# A minibinder for Giardia RPABC3

The target is RPABC3, a subunit of DNA-directed RNA polymerases I, II, and III from Giardia intestinalis.

Target sequence: MSLYSSRFSIASFDPECVKYYDNIGRVLLESTDDPDVFLTLDYNLELYPKLNKNARSLEVQILSSISYQDFNVSADSPNYDPKLSEILHDAYPDLDYAMHGTVFEFRAVGDKVDMFISFGGLIAKLQAPAFRLERFKFGMKLYLLCCNTM

Starting binder sequence: MKLLSTYYETGYVINLNTGDILEFDAKLEDYEEDGKLYFKYKFIKGLLIKDGKTYPVYSTDSEYIFYISDREN

A model of the two together, with the target as the first chain:
Amino acid sequence: MSLYSSRFSIASFDPECVKYYDNIGRVLLESTDDPDVFLTLDYNLELYPKLNKNARSLEVQILSSISYQDFNVSADSPNYDPKLSEILHDAYPDLDYAMHGTVFEFRAVGDKVDMFISFGGLIAKLQAPAFRLERFKFGMKLYLLCCNTM
Amino acid sequence: MKLLSTYYETGYVINLNTGDILEFDAKLEDYEEDGKLYFKYKFIKGLLIKDGKTYPVYSTDSEYIFYISDREN
Repeated sequence: MSLYSSRFSIASFDPECVKYYDNIGRVLLESTDDPDVFLTLDYNLELYPKLNKNARSLEVQILSSISYQDFNVSADSPNYDPKLSEILHDAYPDLDYAMHGTVFEFRAVGDKVDMFISFGGLIAKLQAPAFRLERFKFGMKLYLLCCNTM
Repeated sequence: MKLLSTYYETGYVINLNTGDILEFDAKLEDYEEDGKLYFKYKFIKGLLIKDGKTYPVYSTDSEYIFYISDREN
């Protein structure tokens, strides 16, 4: 089930992250579909090499479950299902990268909310008005899916 | 530095173009230091599947600190 989806333009790559952390990149993203939404995304450099300075935009989808034909897998299962790669490849043929993690924090920032997701220590911060985040809950397991769109 | 809370998680990261996978177990801790809030991540263990080969990944030294915001008050 899709909880949030948007196209994002890449505002910048954080040069300091690669200086201090092995195999971790950080990209600052601005939603083109929802101008009030911003995403700071950590990613694994080795597992997402296509996300680099030549990239201009991403599509990002945040899901609580993956369904394709008769296959359904909930993000509530913490273990990797071997069928998941095959289903993702079939359901999302242009998909480049996927992560599974947990919502662990919400912070009010003015009239918006910062939601934090951890993927083994890779941190995503989704900043949005509260109404866009109402289906997310503390401790919720999620898939975050990325593909380069330019 | 003041520990505020501790979280445990499992998960994975997938390269959909190669099929390479990193499975992980991790601990995330919230800290306060000098009126600022931080996350501290400690990678407990992982399994990297790359080019059809499997590699155990262990590190107690893989701490990753992410600044959140200034602590109000």

All structures and outcomes below are a model's predictions, untested by experiment.

## The first three binder strands

The binder variant T10F/E23I ranks about level with the starting design, which remains the incumbent, the best so far. F10 in strand 1 lies against target P78, N79 and Y80, and I23 in strand 2 also meets Y80, where the original residues made only glancing contacts. Binder I14 loses its own contact with that tyrosine, which may offset the gain.

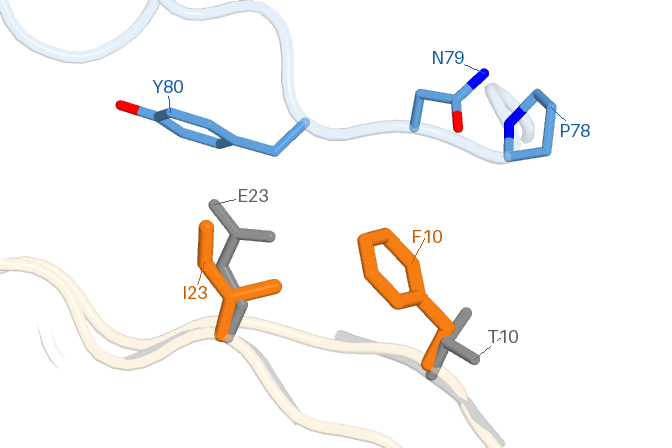
T10F/E23I near target P78, N79 and Y80, with old side chains gray, new ones orange and target residues blue. The close-ups each come from a single predicted structure, whose polar contacts are dashed; the text counts only contacts that most of the models share.

F24L/Y41E is favored by the calculation and becomes the incumbent. In strand 2, leucine keeps the contact with target G120 and exchanges F119 for L122. In strand 3, E41 gives up a hydrogen bond to the target G120 backbone and sits near the like-charged target D42. Binder L22 and F43 gain contacts, so improved packing nearby may outweigh those costs.

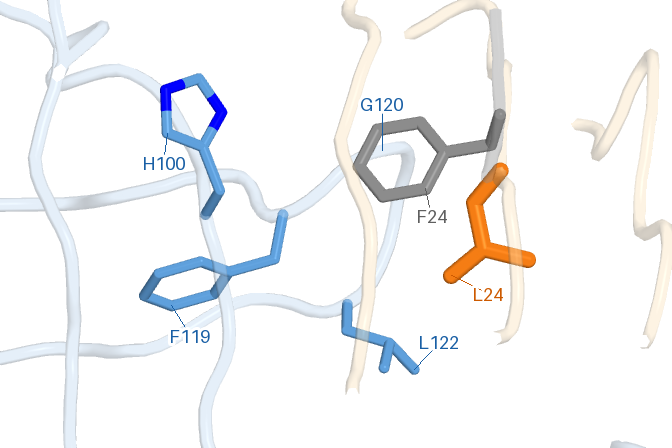
F24L beside target H100, F119, G120 and L122.

The calculation strongly disfavors L24R/E41Y. The model cannot place this binder reliably, so there are no new contacts to inspect. Since the starting design accommodates Y41, the likelier difficulty is a charged arginine where leucine met target G120 and L122.

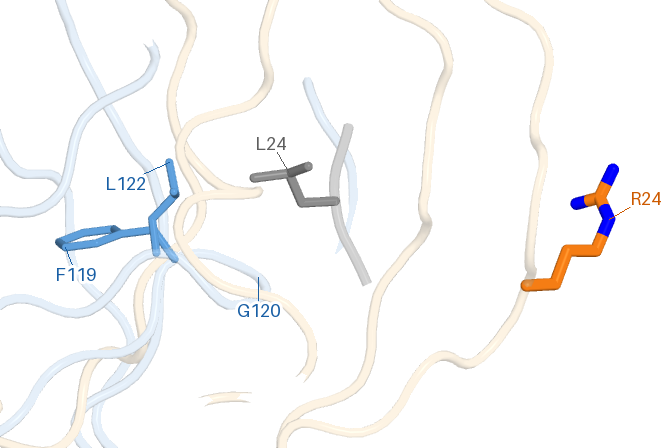
L24R overlaid on the incumbent's pose, near target F119, G120 and L122.

## Peripheral residues and the paired strand

Y58D/Y67K makes little difference and is not retained. Loop residue Y58 had hydrogen-bonded to target N44, and Y67 in strand 5 had grazed target R26. Neither replacement holds a lasting contact, suggesting that both tyrosines are dispensable.

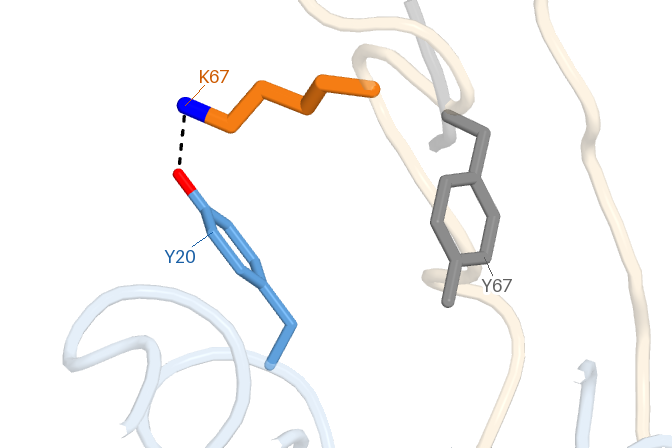
Y67K near target Y20, with the old binder overlaid on the new pose.

N15R/L37K is heavily disfavored. In strand 1, R15 still touches target L47 but lacks asparagine's hydrogen bond to its backbone. In strand 3, leucine had rested against target R107, which the like-charged lysine scarcely reaches. The binder shifts, and its Y12 and L16 lose contacts with the target helix bearing L84, S85 and L88. Either substitution could be responsible.

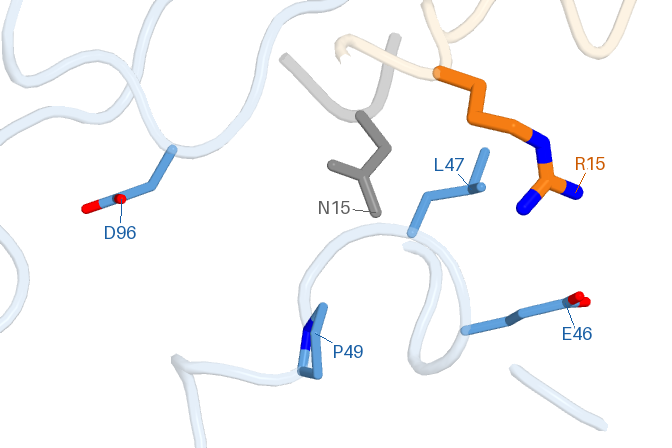
N15R among target E46, L47, P49 and D96.

G11L/G19S is also strongly disfavored, and no dependable complex emerges. Binder G11 lies close to target H100, F119 and G120, beside the stretch where strand 1 pairs with the target backbone; G19 in strand 2 skims target S85. Side chains may crowd these sites or strain a backbone shape that glycine permits.

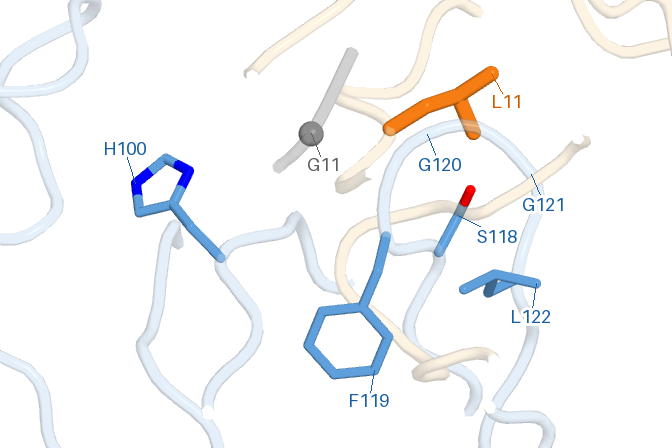
G11L overlaid on the incumbent's pose, near target H100 and S118 through L122.

With G11T/Y12N, the design is again disfavored by a wide margin. T11 does find room, touching target F119 and G120 and hydrogen-bonding to the H100 backbone. N12, however, retains only target Y80, losing tyrosine's packing with L84 and H100 and its backbone pairing with H100. Removal of the ring plausibly contributes, although its effect is not isolated.

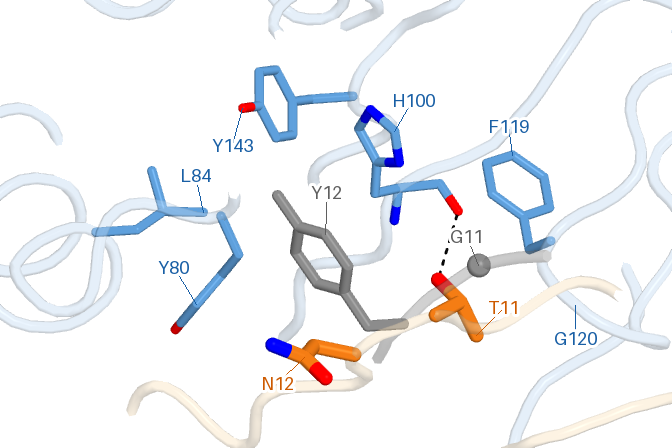
G11T/Y12N among target Y80, L84, H100, F119 and G120.

## The binder loops and neighboring strands

The calculation disfavors L48E/Y64E. L48 in strand 3 had lightly touched target E46 and L47, and glutamate there loses contact, perhaps repelled by E46. Loop position 64 only brushes target Y21 before and after, while binder L22 loses target N44. These small changes do not clearly explain the result.

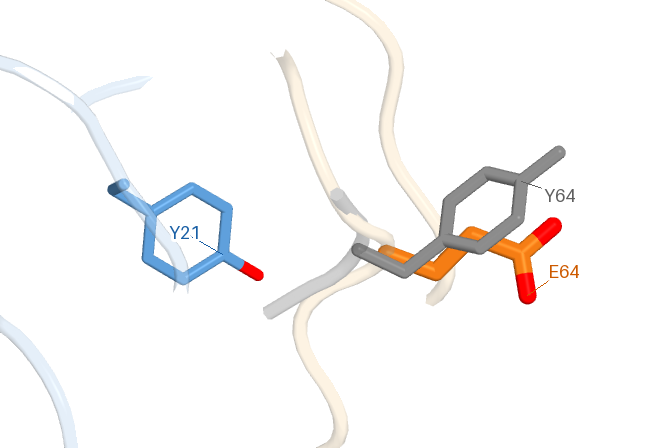
Y64E beside target Y21.

V57S/E63R is neither favored nor disfavored, so the incumbent stands. Position 57 in strand 4 has no persistent target partner in either form. In the loop, R63 forms a salt bridge with target D22, but the backbone of binder I65 loses its hydrogen bond to target Y21, possibly an even trade.

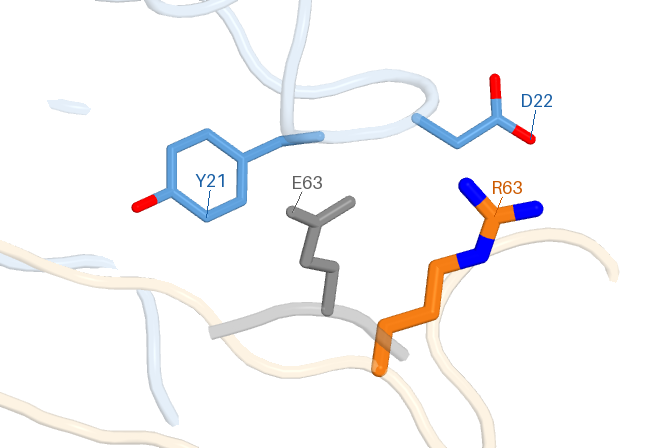
E63R near target Y21 and D22, with the old binder overlaid on the new pose.

L16Q/Y67I is disfavored by the calculation. L16, in the loop after strand 1, nestles among target S85, L88, L95, D96 and Y97. Glutamine preserves the backbone hydrogen bond to D96 but touches only L95 and D96. Position 67 stays marginal, so the probable cost is a polar side chain in a largely hydrophobic pocket.

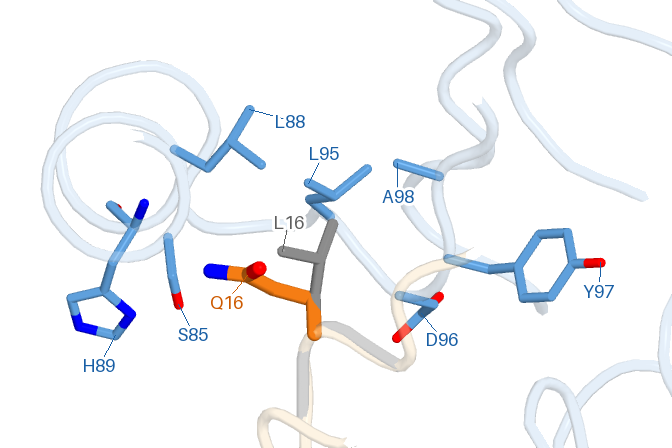
L16Q among target S85, L88, L95, D96 and Y97.

I14N/L22A is sharply disfavored and leaves the binder's placement uncertain. I14 in strand 1 had paired with the backbone of target A98 while contacting Y80 and L84; L22 in strand 2 had covered target N44 and L47. Making one polar and shortening the other presumably removes hydrophobic support around the paired strand.

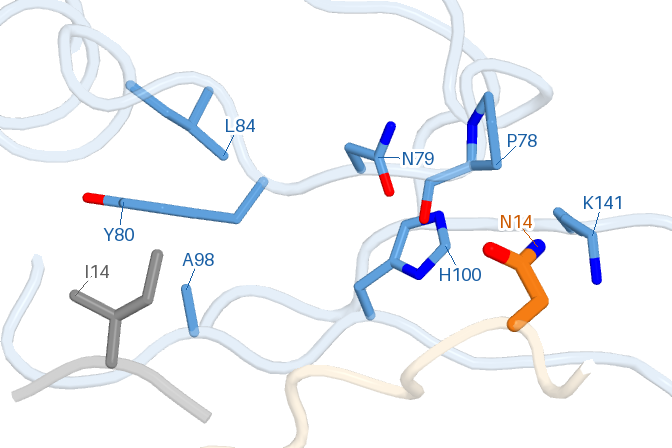
I14N overlaid on the incumbent's pose, near target Y80, L84, A98 and H100.

## The target sheet and its charged rim

The calculation favors F39L/E41R, and both strand 3 substitutions pass into the incumbent. R41 replaces the likely repulsion from target D42 with a salt bridge and hydrogen-bonds to the target G121 backbone, despite lying near target R26. L39 keeps target F104 and trades F116 for I123. Charge complementarity is an attractive explanation, though the leucine may also help.

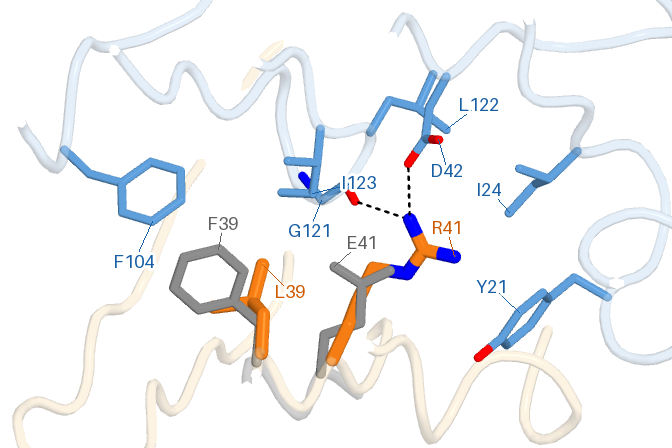
F39L/E41R near target D42, F104, G121 and I123.

E63M/I65W leaves the ranking essentially unchanged and is set aside. M63, like glutamate, hardly reaches target Y21, and W65 loses the backbone hydrogen bond to that residue. The added hydrophobic bulk finds no firm partner from this loop.

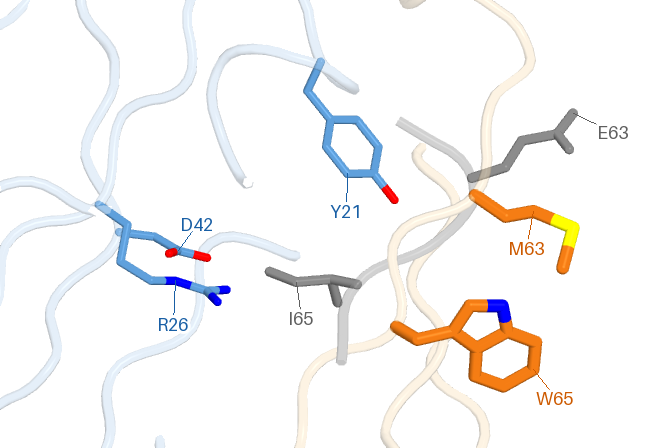
E63M/I65W near target Y21, R26 and D42.

E32R/Y64E comes out about even, without displacing the incumbent. Reversing the charge at position 32 in strand 2 removes a salt bridge to target R107. E64 gains one with target R26 while losing a backbone hydrogen bond to target Y21, so the effects may cancel. Glutamate at 64 thus appears tolerable, at least in this background.

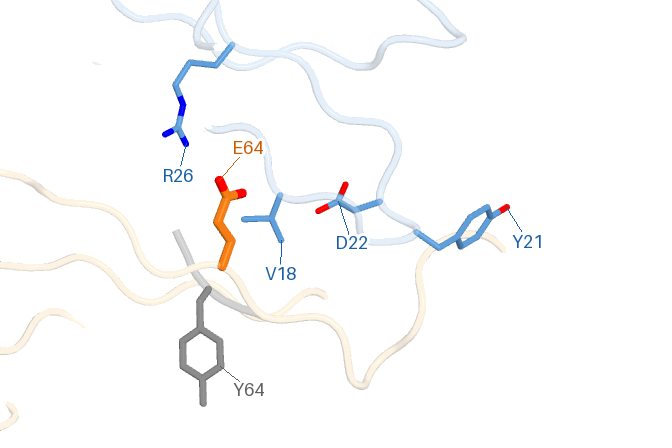
Y64E near target V18, Y21, D22 and R26.

The calculation is indifferent to F66N/R71P, which is not carried forward. Position 66 in strand 5 remains at the fringe of target R26, whether aromatic or polar. Loop residue P71 gains a contact with target V109, apparently too peripheral to matter much.

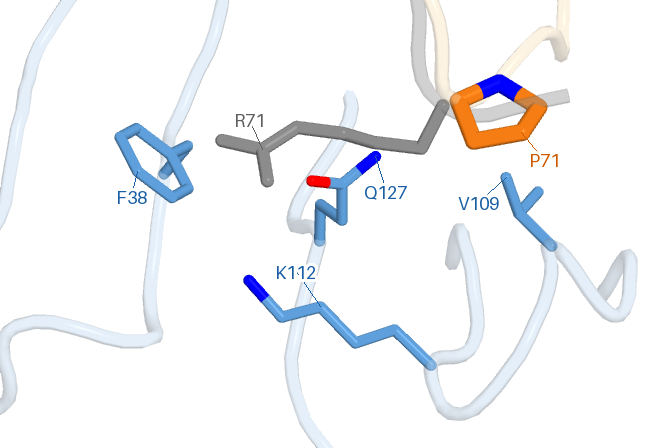
R71P near target F38, V109, K112 and Q127.

I21L/S69N is likewise neutral, and the incumbent stays. Leucine in strand 2 meets target Y80 as isoleucine did, a conservative exchange. N69 in strand 5 loses serine's hydrogen bond to target D114, while a new salt bridge between binder R71 and target E30 may compensate.

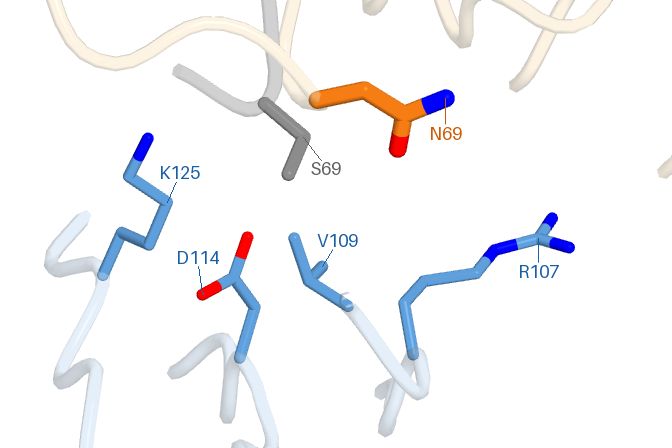
S69N near target R107, V109, D114 and K125.

No clear preference emerges for E32F/S62T, so neither substitution is kept. F32 forfeits the salt bridge to target R107, and loop residue T62 loses serine's contact with target Y21. Those interactions may be worth little, or may be offset as binder F66 reaches target I123.

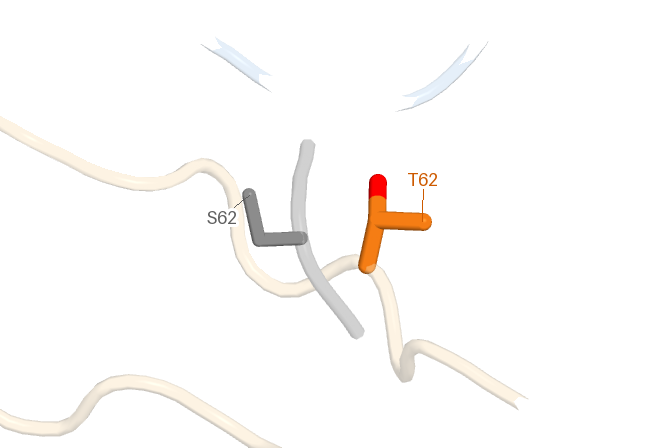
S62T, with the old binder overlaid on the new pose and no target residue near enough to draw.

D30L/F66E is favored by the calculation and becomes the incumbent. D30 in strand 2 had placed a negative charge beside target E105, whereas leucine lies against both E105 and F104. E66 turns a marginal contact with target R26 into a salt bridge, and binder T60 gains hydrogen bonds to target D22. Both substitutions suit their surroundings, and their contributions cannot be separated.

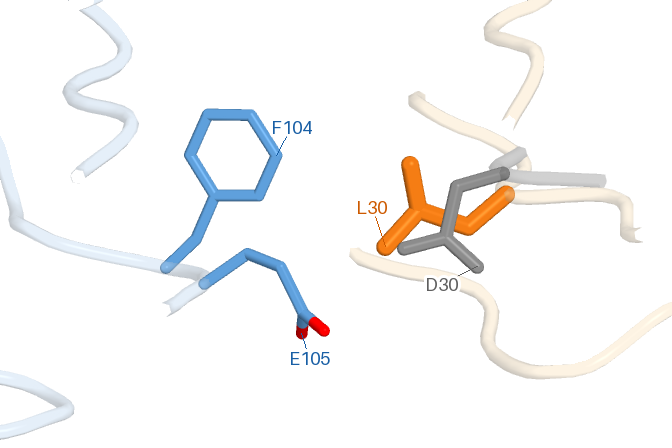
D30L beside target F104 and E105.

## The whole interface

The best design overall carries F24L/D30L/F39L/Y41R/F66E. The calculation strongly favors it over the start and models its interface with confidence.

Final binder sequence: MKLLSTYYETGYVINLNTGDILELDAKLELYEEDGKLYLKRKFIKGLLIKDGKTYPVYSTDSEYIEYISDREN

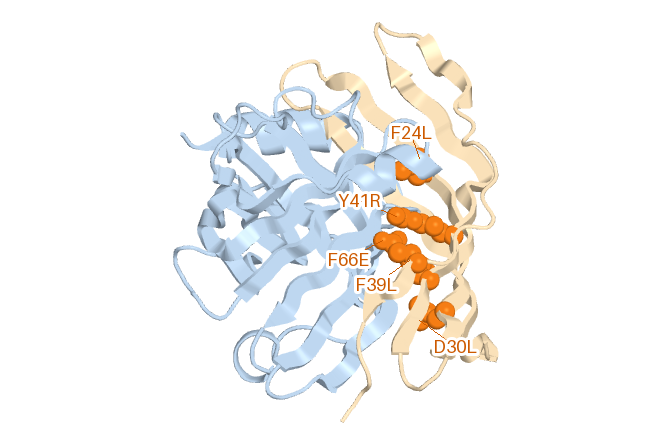
The final complex, with the target pale blue, the binder pale orange and side chains that differ from the start as orange spheres.

The predictions favor a binder whose positions 12, 14 and 16 pair with the backbone of target H100, A98 and D96. Aromatic Y12 and aliphatic I14 and L16 supply packing, supported by L22, with glycine at 11 and a hydrogen-bonding asparagine at 15. Across the target sheet, they favor leucines at binder positions 24, 30 and 39, facing target L122, F104 and I123, respectively. Charges are best matched locally, with binder R41 opposite target D42 and binder E66 opposite target R26.

Because the substitutions come in pairs, these individual preferences remain inferences. The calculation argues against polar replacements at binder positions 12, 14 and 16, larger residues at 11, and positive charge at 15, 24 or 37. It is largely indifferent to the changes tried at 32, 62, 63, 65, 69 and 71, where gaining or losing a peripheral contact seems to count for little.